The binder in this story, a small helical protein of 63 residues, covered a mostly helical surface on an Acinetobacter protein containing a lysozyme inhibitor LprI-like N-terminal domain. Methionine, tyrosine, leucine and isoleucine make this patch largely hydrophobic, with polar and positively charged side chains close by.

Target sequence: MYLKYWALGLVLALPIQAQAMGYSTDYISCMNAAGTHSASLANCMQSEFSKQDDRLKSLFKQTLDLYSDKEKKAQKKYQKQWLKQRSQQCDKAQKSVSDDYKMKYYNCALKQTVNRANSLEKLTYRL

Starting binder: MEKEFKKMLEKLKKEDPSAYKEIKKAIKEGDETMVRIALFANSDDSDMTAKEIQEFIEFLKKQ

Structure prediction before any mutation:
Amino acid sequence: MYLKYWALGLVLALPIQAQAMGYSTDYISCMNAAGTHSASLANCMQSEFSKQDDRLKSLFKQTLDLYSDKEKKAQKKYQKQWLKQRSQQCDKAQKSVSDDYKMKYYNCALKQTVNRANSLEKLTYRL
Amino acid sequence: MEKEFKKMLEKLKKEDPSAYKEIKKAIKEGDETMVRIALFANSDDSDMTAKEIQEFIEFLKKQ
Repeated sequence: MYLKYWALGLVLALPIQAQAMGYSTDYISCMNAAGTHSASLANCMQSEFSKQDDRLKSLFKQTLDLYSDKEKKAQKKYQKQWLKQRSQQCDKAQKSVSDDYKMKYYNCALKQTVNRANSLEKLTYRL
Repeated sequence: MEKEFKKMLEKLKKEDPSAYKEIKKAIKEGDETMVRIALFANSDDSDMTAKEIQEFIEFLKKQ
């Protein structure tokens, strides 16, 4: 009986929710109010990036407990390199347009940071 | 601009079909804010402005 309900419920597509993607409710409200205004969009993304960067740092600290002492050193090195690559990639993104450079930068930084934080969060659930 | 939008649509369908399904669902539900958020989250660092992103949304609504 319970297996029937699990099988039926698992195949249904869930609606897109920004919270399920890892975004805060403040980000959703900010983006709604910003519409297509580039400066307002950039401010929303910058504010959310700050929150997601803090979330990433916290999740990375939690995931270190999953590793041996030898592997902790490698993970810290990888995280440092990943942060540098994020900065380099997002600098390139903002240079591709004469306008909207702030929005381009923070969209890039936010996108990568949320994806990385979500990936680390999935590791904590495997325990 | 429509030729560029068709290329972007084909790339999205091929490379991230689950994101495409989520975007279609948000369009069907009339949740344009979620469509914008999803497109920004799944962009390939395109040179698109905020206005061009909105134009792409209008293109997707017609597909």

All structures and outcomes here came from computed models of the complex, and nothing was measured. At the start, I37 on binder helix 3 lay against target Y23, Y27, I28 and M31, while binder F40 met target M31, L41, M45, M103 and N107. Binder helix 4 reached the target loop around T36. Each step made replacements in the working design, the best one up to that point.

The first step was E22F+A41Q+A50H. Binder A41 had rested on target Y23 and binder A50 on target T36 and M103, while binder E22 had no regular partner. With these replacements in place, predicted binding was far weaker than for the starting design, which was kept. The variant could not be placed reliably. Larger side chains at the two alanine sites may have crowded the interface.

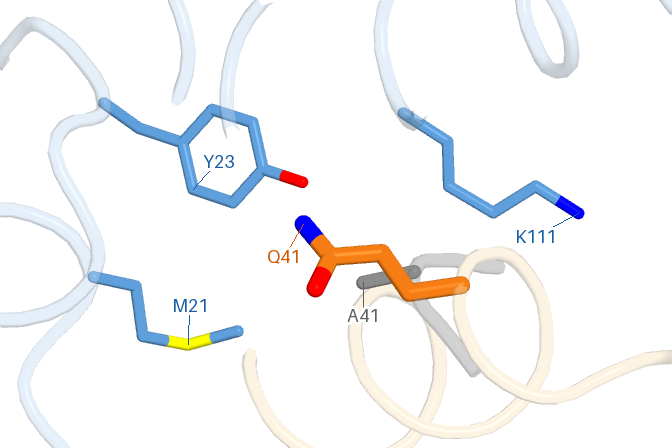
A41Q overlaid on the earlier pose, with the old side chain gray, the new one orange, and target M21, Y23 and K111 blue. Throughout, dashed lines are the polar contacts of just the one model drawn; the text goes by what most predictions agree on, which may be fewer bonds.

R36K+A41D changed helix 3, where the arginine had hydrogen-bonded to the backbone of target G35 and the alanine touched target Y23. The bottom line was poorer predicted binding, and neither was kept. The lysine bonded to the backbones of target M31 and G35, and the aspartate to target Y23. Placing a charge against target M21 may have cost more than those bonds repaid.

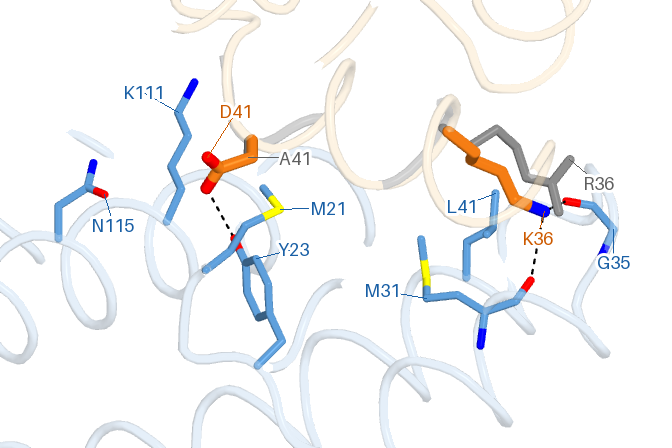
R36K+A41D near target M21, Y23, M31 and G35.

Next came K25E+R36K+A50P. The old lysine touched target L14, the arginine target G35, and the alanine, in helix 4, target T36 and M103. In this variant the modelled interaction was strengthened, and it became the working design. The binder shifted, and its E25 had no lasting contact. Binder K36 again bonded to the backbones of target M31 and G35, while the proline added target L41 to the alanine's contacts. Its ring plausibly filled that hydrophobic spot better, though the credit cannot be divided.

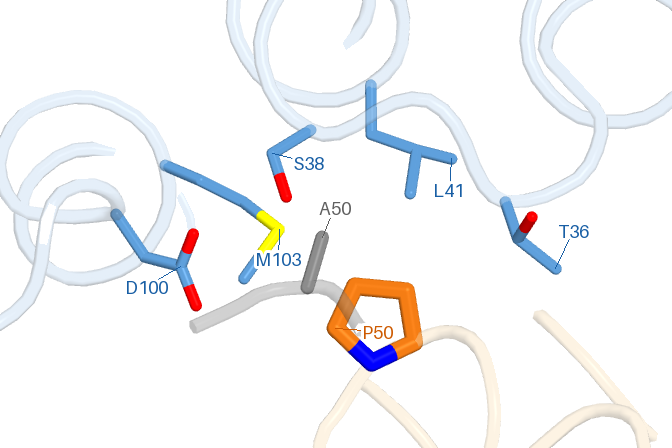
A50P among target T36, L41 and M103.

A41N+N42E+P50A replaced an alanine whose backbone now bonded to target K111, an asparagine bonded to target Q19, and the proline against target T36, L41 and M103. With these in place, computed binding was weaker than for the working design. Binder N41 gained a hydrogen bond to target Y23, but in the shifted pose binder E42 let go of target Q19 and binder A50 of target L41. Either loss could have mattered.

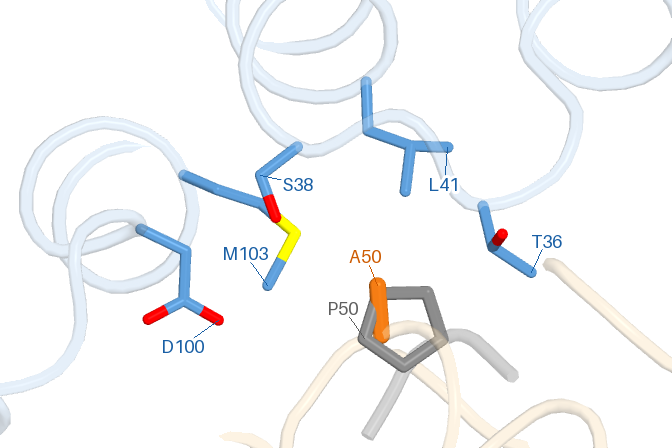
P50A beside target T36, L41 and M103.

A41T+K51A altered the alanine bonded to target K111 and a helix 4 lysine leaning on target T36. The upshot was poorer predicted binding. Threonine kept the backbone bond and pressed against target K111, but the new alanine only grazed target T36, and binder I37 lost target Y23. Looser packing is a likely explanation.

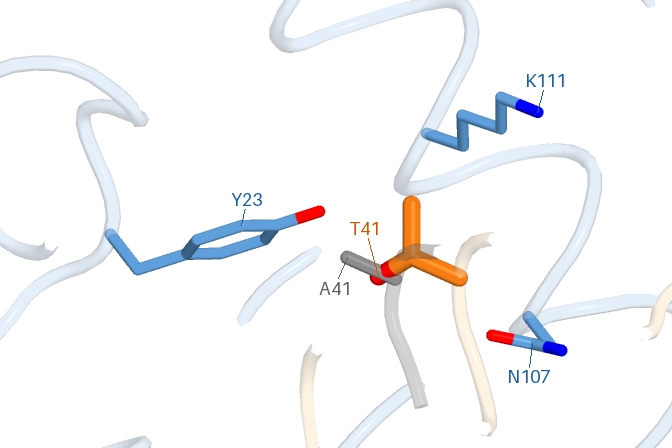
A41T with target Y23, N107 and K111.

L9M+K51E paired a helix 1 leucine, which had no consistent target contact, with that same lysine on target T36. In this variant the predicted interaction was strengthened, and both replacements were carried forward. Glutamate still touched target T36, and methionine found no partner. The pose shifted, bringing binder E22 onto target M21 and binder M34 onto target Q17 and A18, so the benefit may have been indirect.

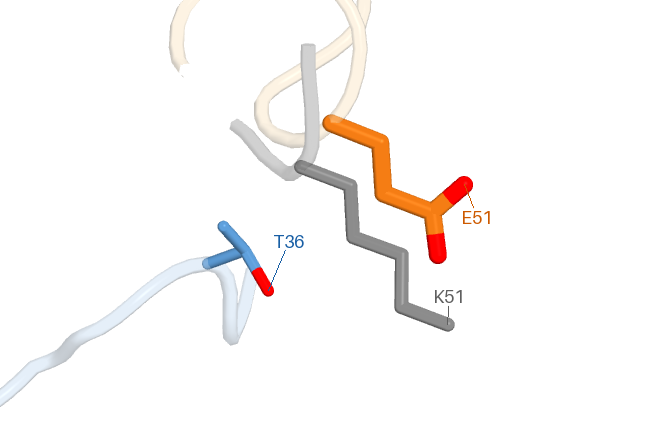
K51E next to target T36.

E29A+P50A removed a helix 2 glutamate that brushed target Q17 and the proline touching target T36, S38, L41 and M103. With both alanines in place, modelled binding was weaker than for the working design. Binder A50 reached neither S38 nor L41 on the target, again suggesting that the ring supplied useful packing.

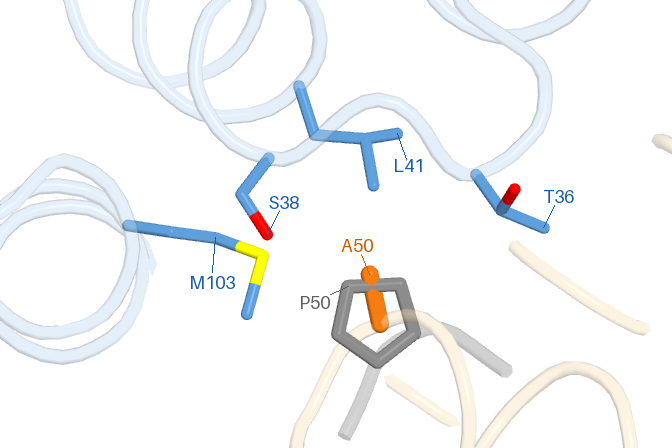
P50A facing target T36, S38, L41 and M103.

E22M+T33W+F40Y changed a glutamate on target M21, a threonine that touched target I28 and bonded to target N32, and the phenylalanine among target M31, L41 and M45. The bottom line was much poorer predicted binding. No dependable arrangement emerged. Tryptophan may have been too bulky, or tyrosine's hydroxyl ill suited to its hydrophobic surroundings.

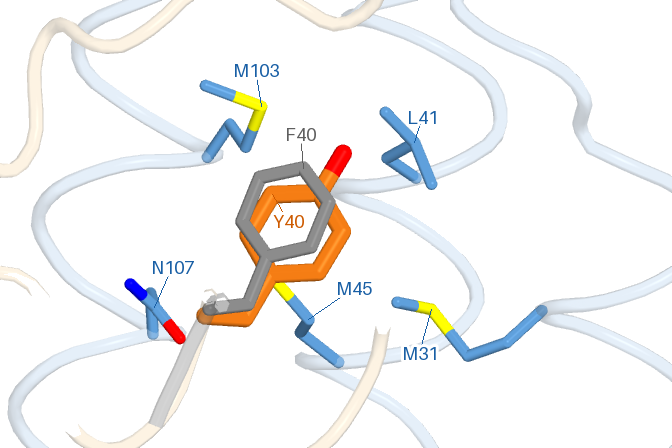
F40Y overlaid on the earlier pose, near target M31, L41, M45, M103 and N107.

E29Y+K36L replaced the glutamate skimming target Q17 and the lysine bonded to the backbones of target M31 and G35. In this variant the computed interaction was greatly weakened, and the binder's position was uncertain. Leucine's side chain cannot donate hydrogen bonds to backbone carbonyls, which offers one explanation.

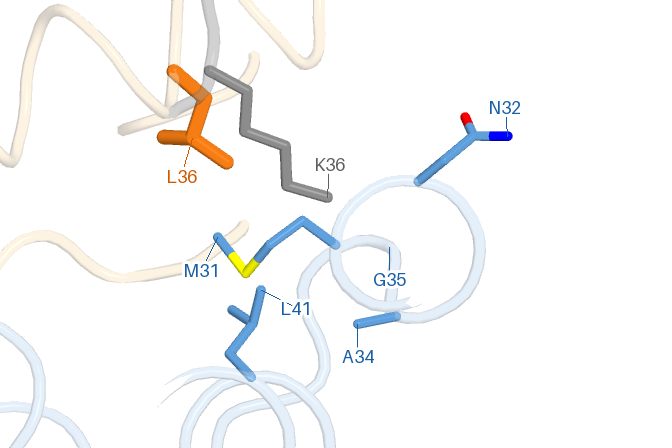
K36L overlaid on the earlier pose, beside target M31, N32 and G35.

K36Y+P50Q exchanged that same lysine along with the proline nestled by target L41 and M103. With this pair in place, binding was predicted to be far weaker than for the working design. The model settled on no clear complex, perhaps because backbone bonding and compact packing were disturbed together.

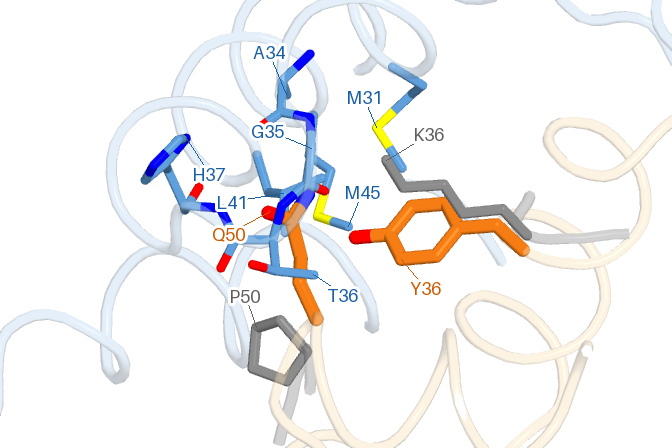
K36Y+P50Q overlaid on the earlier pose, with target M31, G35, T36 and L41.

M34Q+I37M changed a helix 3 methionine lying on target Q17, A18 and M21, and the isoleucine against target Y23, Y27, I28 and M31. The net result was much poorer modelled binding, with no trustworthy placement. A polar glutamine and a flexible methionine may have matched this surface less well than the original hydrophobic pair.

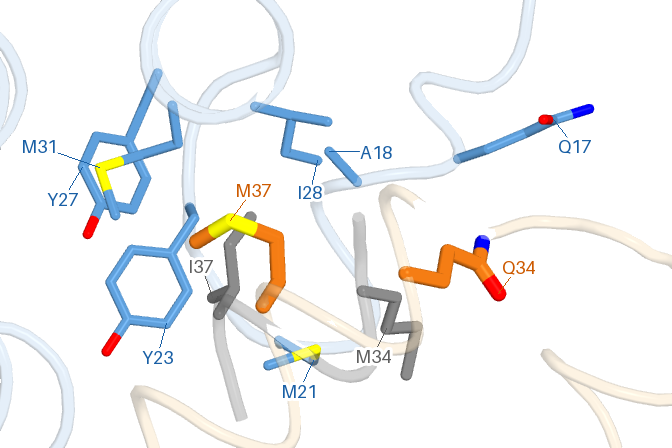
M34Q+I37M near target Q17, M21, Y23, Y27, I28 and M31.

E4R+M48L involved a helix 1 glutamate and a loop methionine, neither in regular contact with the target. In this variant the predicted interaction was strengthened, making it the new working design. Neither new residue engaged the target consistently, so the contacts do not explain the gain.

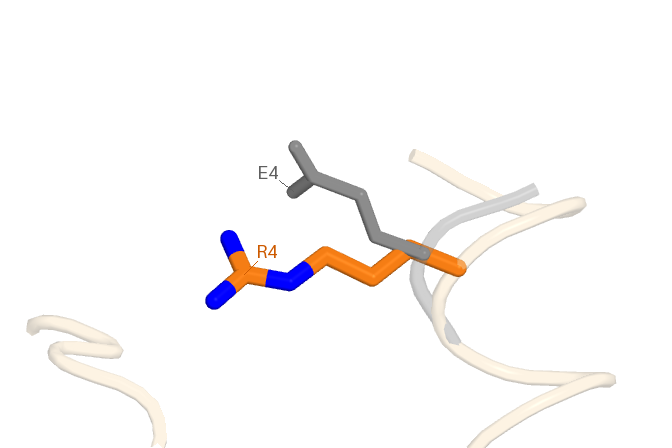
E4R, with no target residue near enough to draw.

A41S+P50L replaced the alanine bonded to target K111 and the proline on target T36, L41 and M103. With these in place, computed binding was far weaker than for the working design. Serine bonded to target Y23 instead, while leucine met target M103, K104 and N107, and binder E51 lost target T36. The larger leucine may have displaced helix 4.

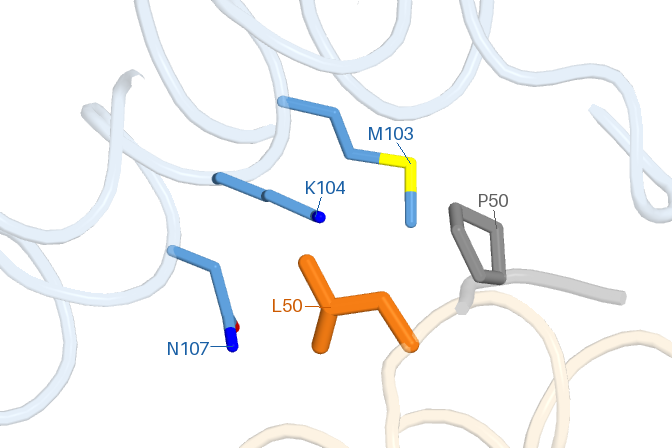
P50L near target M103, K104 and N107, with the old binder overlaid on the new pose.

P50L+E51Y changed the same proline and its neighboring glutamate, both touching target T36. The bottom line was much poorer predicted binding. Leucine contacted target S38 and M103, and tyrosine had no stable partner. As in the previous step, leucine missed target T36 and L41, suggesting that hydrophobicity could not substitute for shape.

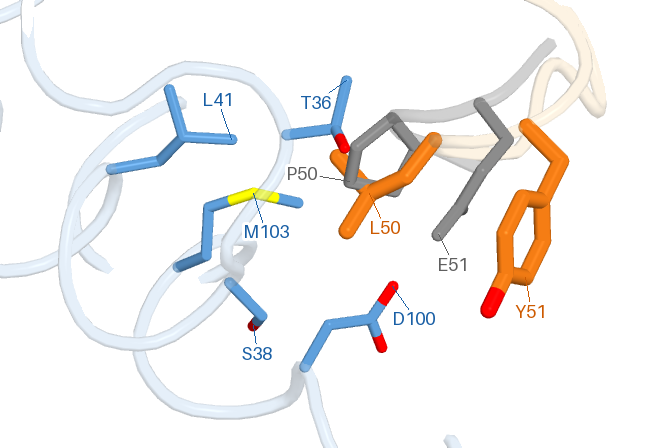
P50L+E51Y with target T36, S38, L41 and M103.

F40R+A41D+D44T replaced the phenylalanine in the hydrophobic patch, the alanine bonded to target K111, and a loop aspartate salt-bridged to that lysine. In this variant the modelled interaction was greatly weakened. The binder moved to another surface, where its R40 paired with target E71, its D41 with target R116, and its T44 with target L123 and R126. The original patch probably could not accommodate the new charges.

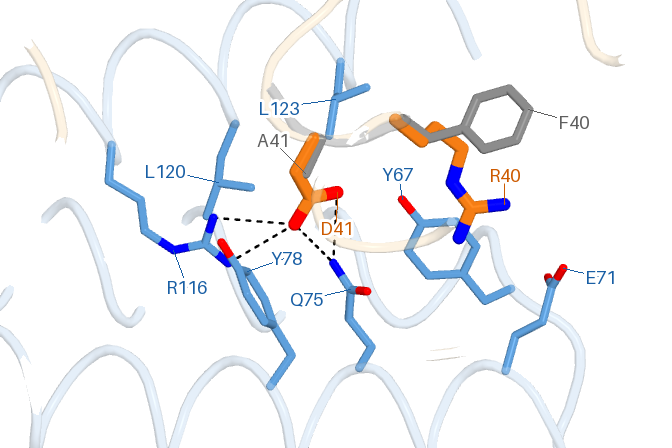
F40R+A41D near target Y67, E71, Q75 and R116, with the old binder overlaid on the new pose.

A41V+E51L altered the alanine at target K111 and the glutamate on target T36. With both in place, predicted binding was far weaker than for the working design. The old contacts survived, and valine also leaned on target K111, so contacts alone do not account for the drop. Valine's branching may have strained the helix or its fit.

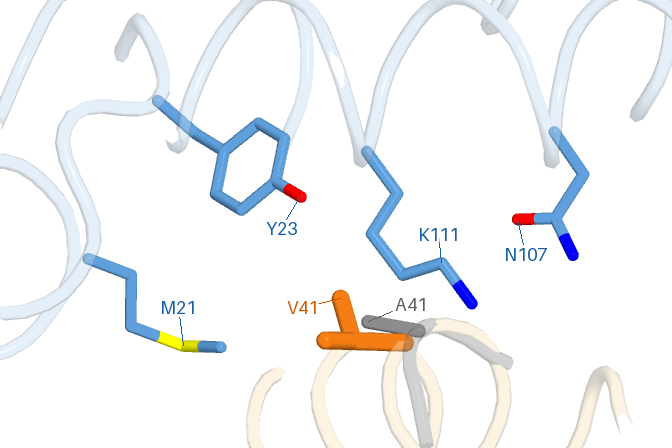
A41V among target M21, Y23, N107 and K111.

A41G+F56L changed that alanine and a helix 4 phenylalanine with no regular target partner. The upshot was poorer computed binding. Glycine only skimmed target N107 and K111, without the backbone bond, and binder E22 lost target M21. Glycine may have loosened helix 3, though F56L could have affected the fold too.

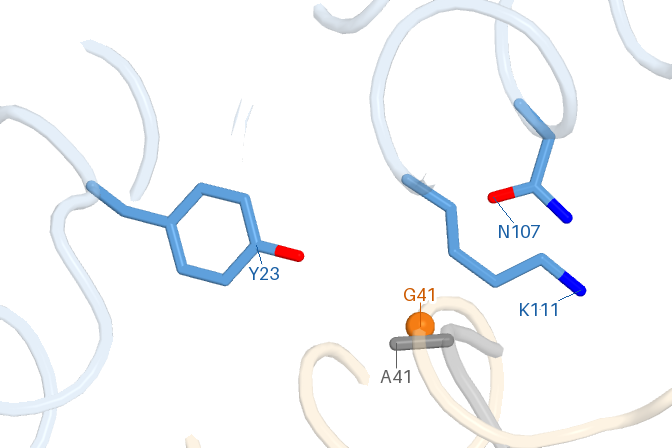
A41G beside target Y23, N107 and K111.

The best design overall carried E4R+L9M+K25E+R36K+M48L+A50P+K51E. It had a confidently modelled interface and was predicted to bind far better than the start.

Final binder: MEKRFKKMMEKLKKEDPSAYKEIKEAIKEGDETMVKIALFANSDDSDLTPEEIQEFIEFLKKQ

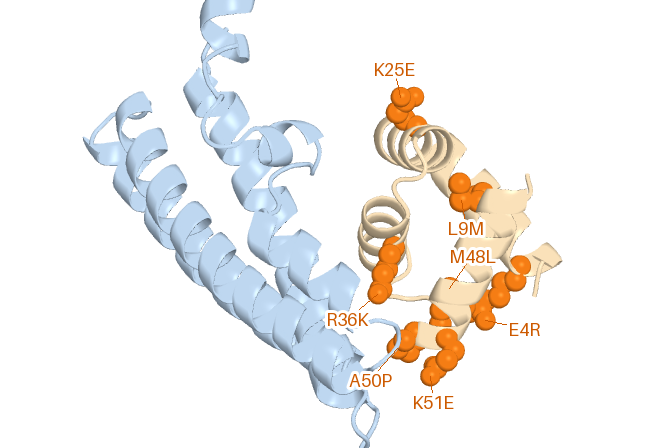
The final complex, with the target pale blue, the binder pale orange, and side chains that differ from the start as orange spheres.

For this target, the predictions favor a hydrophobic center on binder helix 3, with I37 against target Y23, Y27, I28 and M31, and binder F40 among target M31, L41, M45 and M103. Around it they favor well-placed polar groups: binder T33 bonding to target N32, binder K36 to the backbones of target M31 and G35, and binder D44 and D47 forming salt bridges with target K111 and K104. On binder helix 4 they favor a compact proline at 50, reaching target L41, followed by glutamate against target T36.

Binder position 41 appears best left as alanine, since every variant with a larger, more polar or smaller residue there fared worse. The predictions also argue against bulky residues at binder position 50, added polarity or charge at 40, and leucine or tyrosine at 36. Because replacements always came in groups, each of these preferences is an inference from combinations.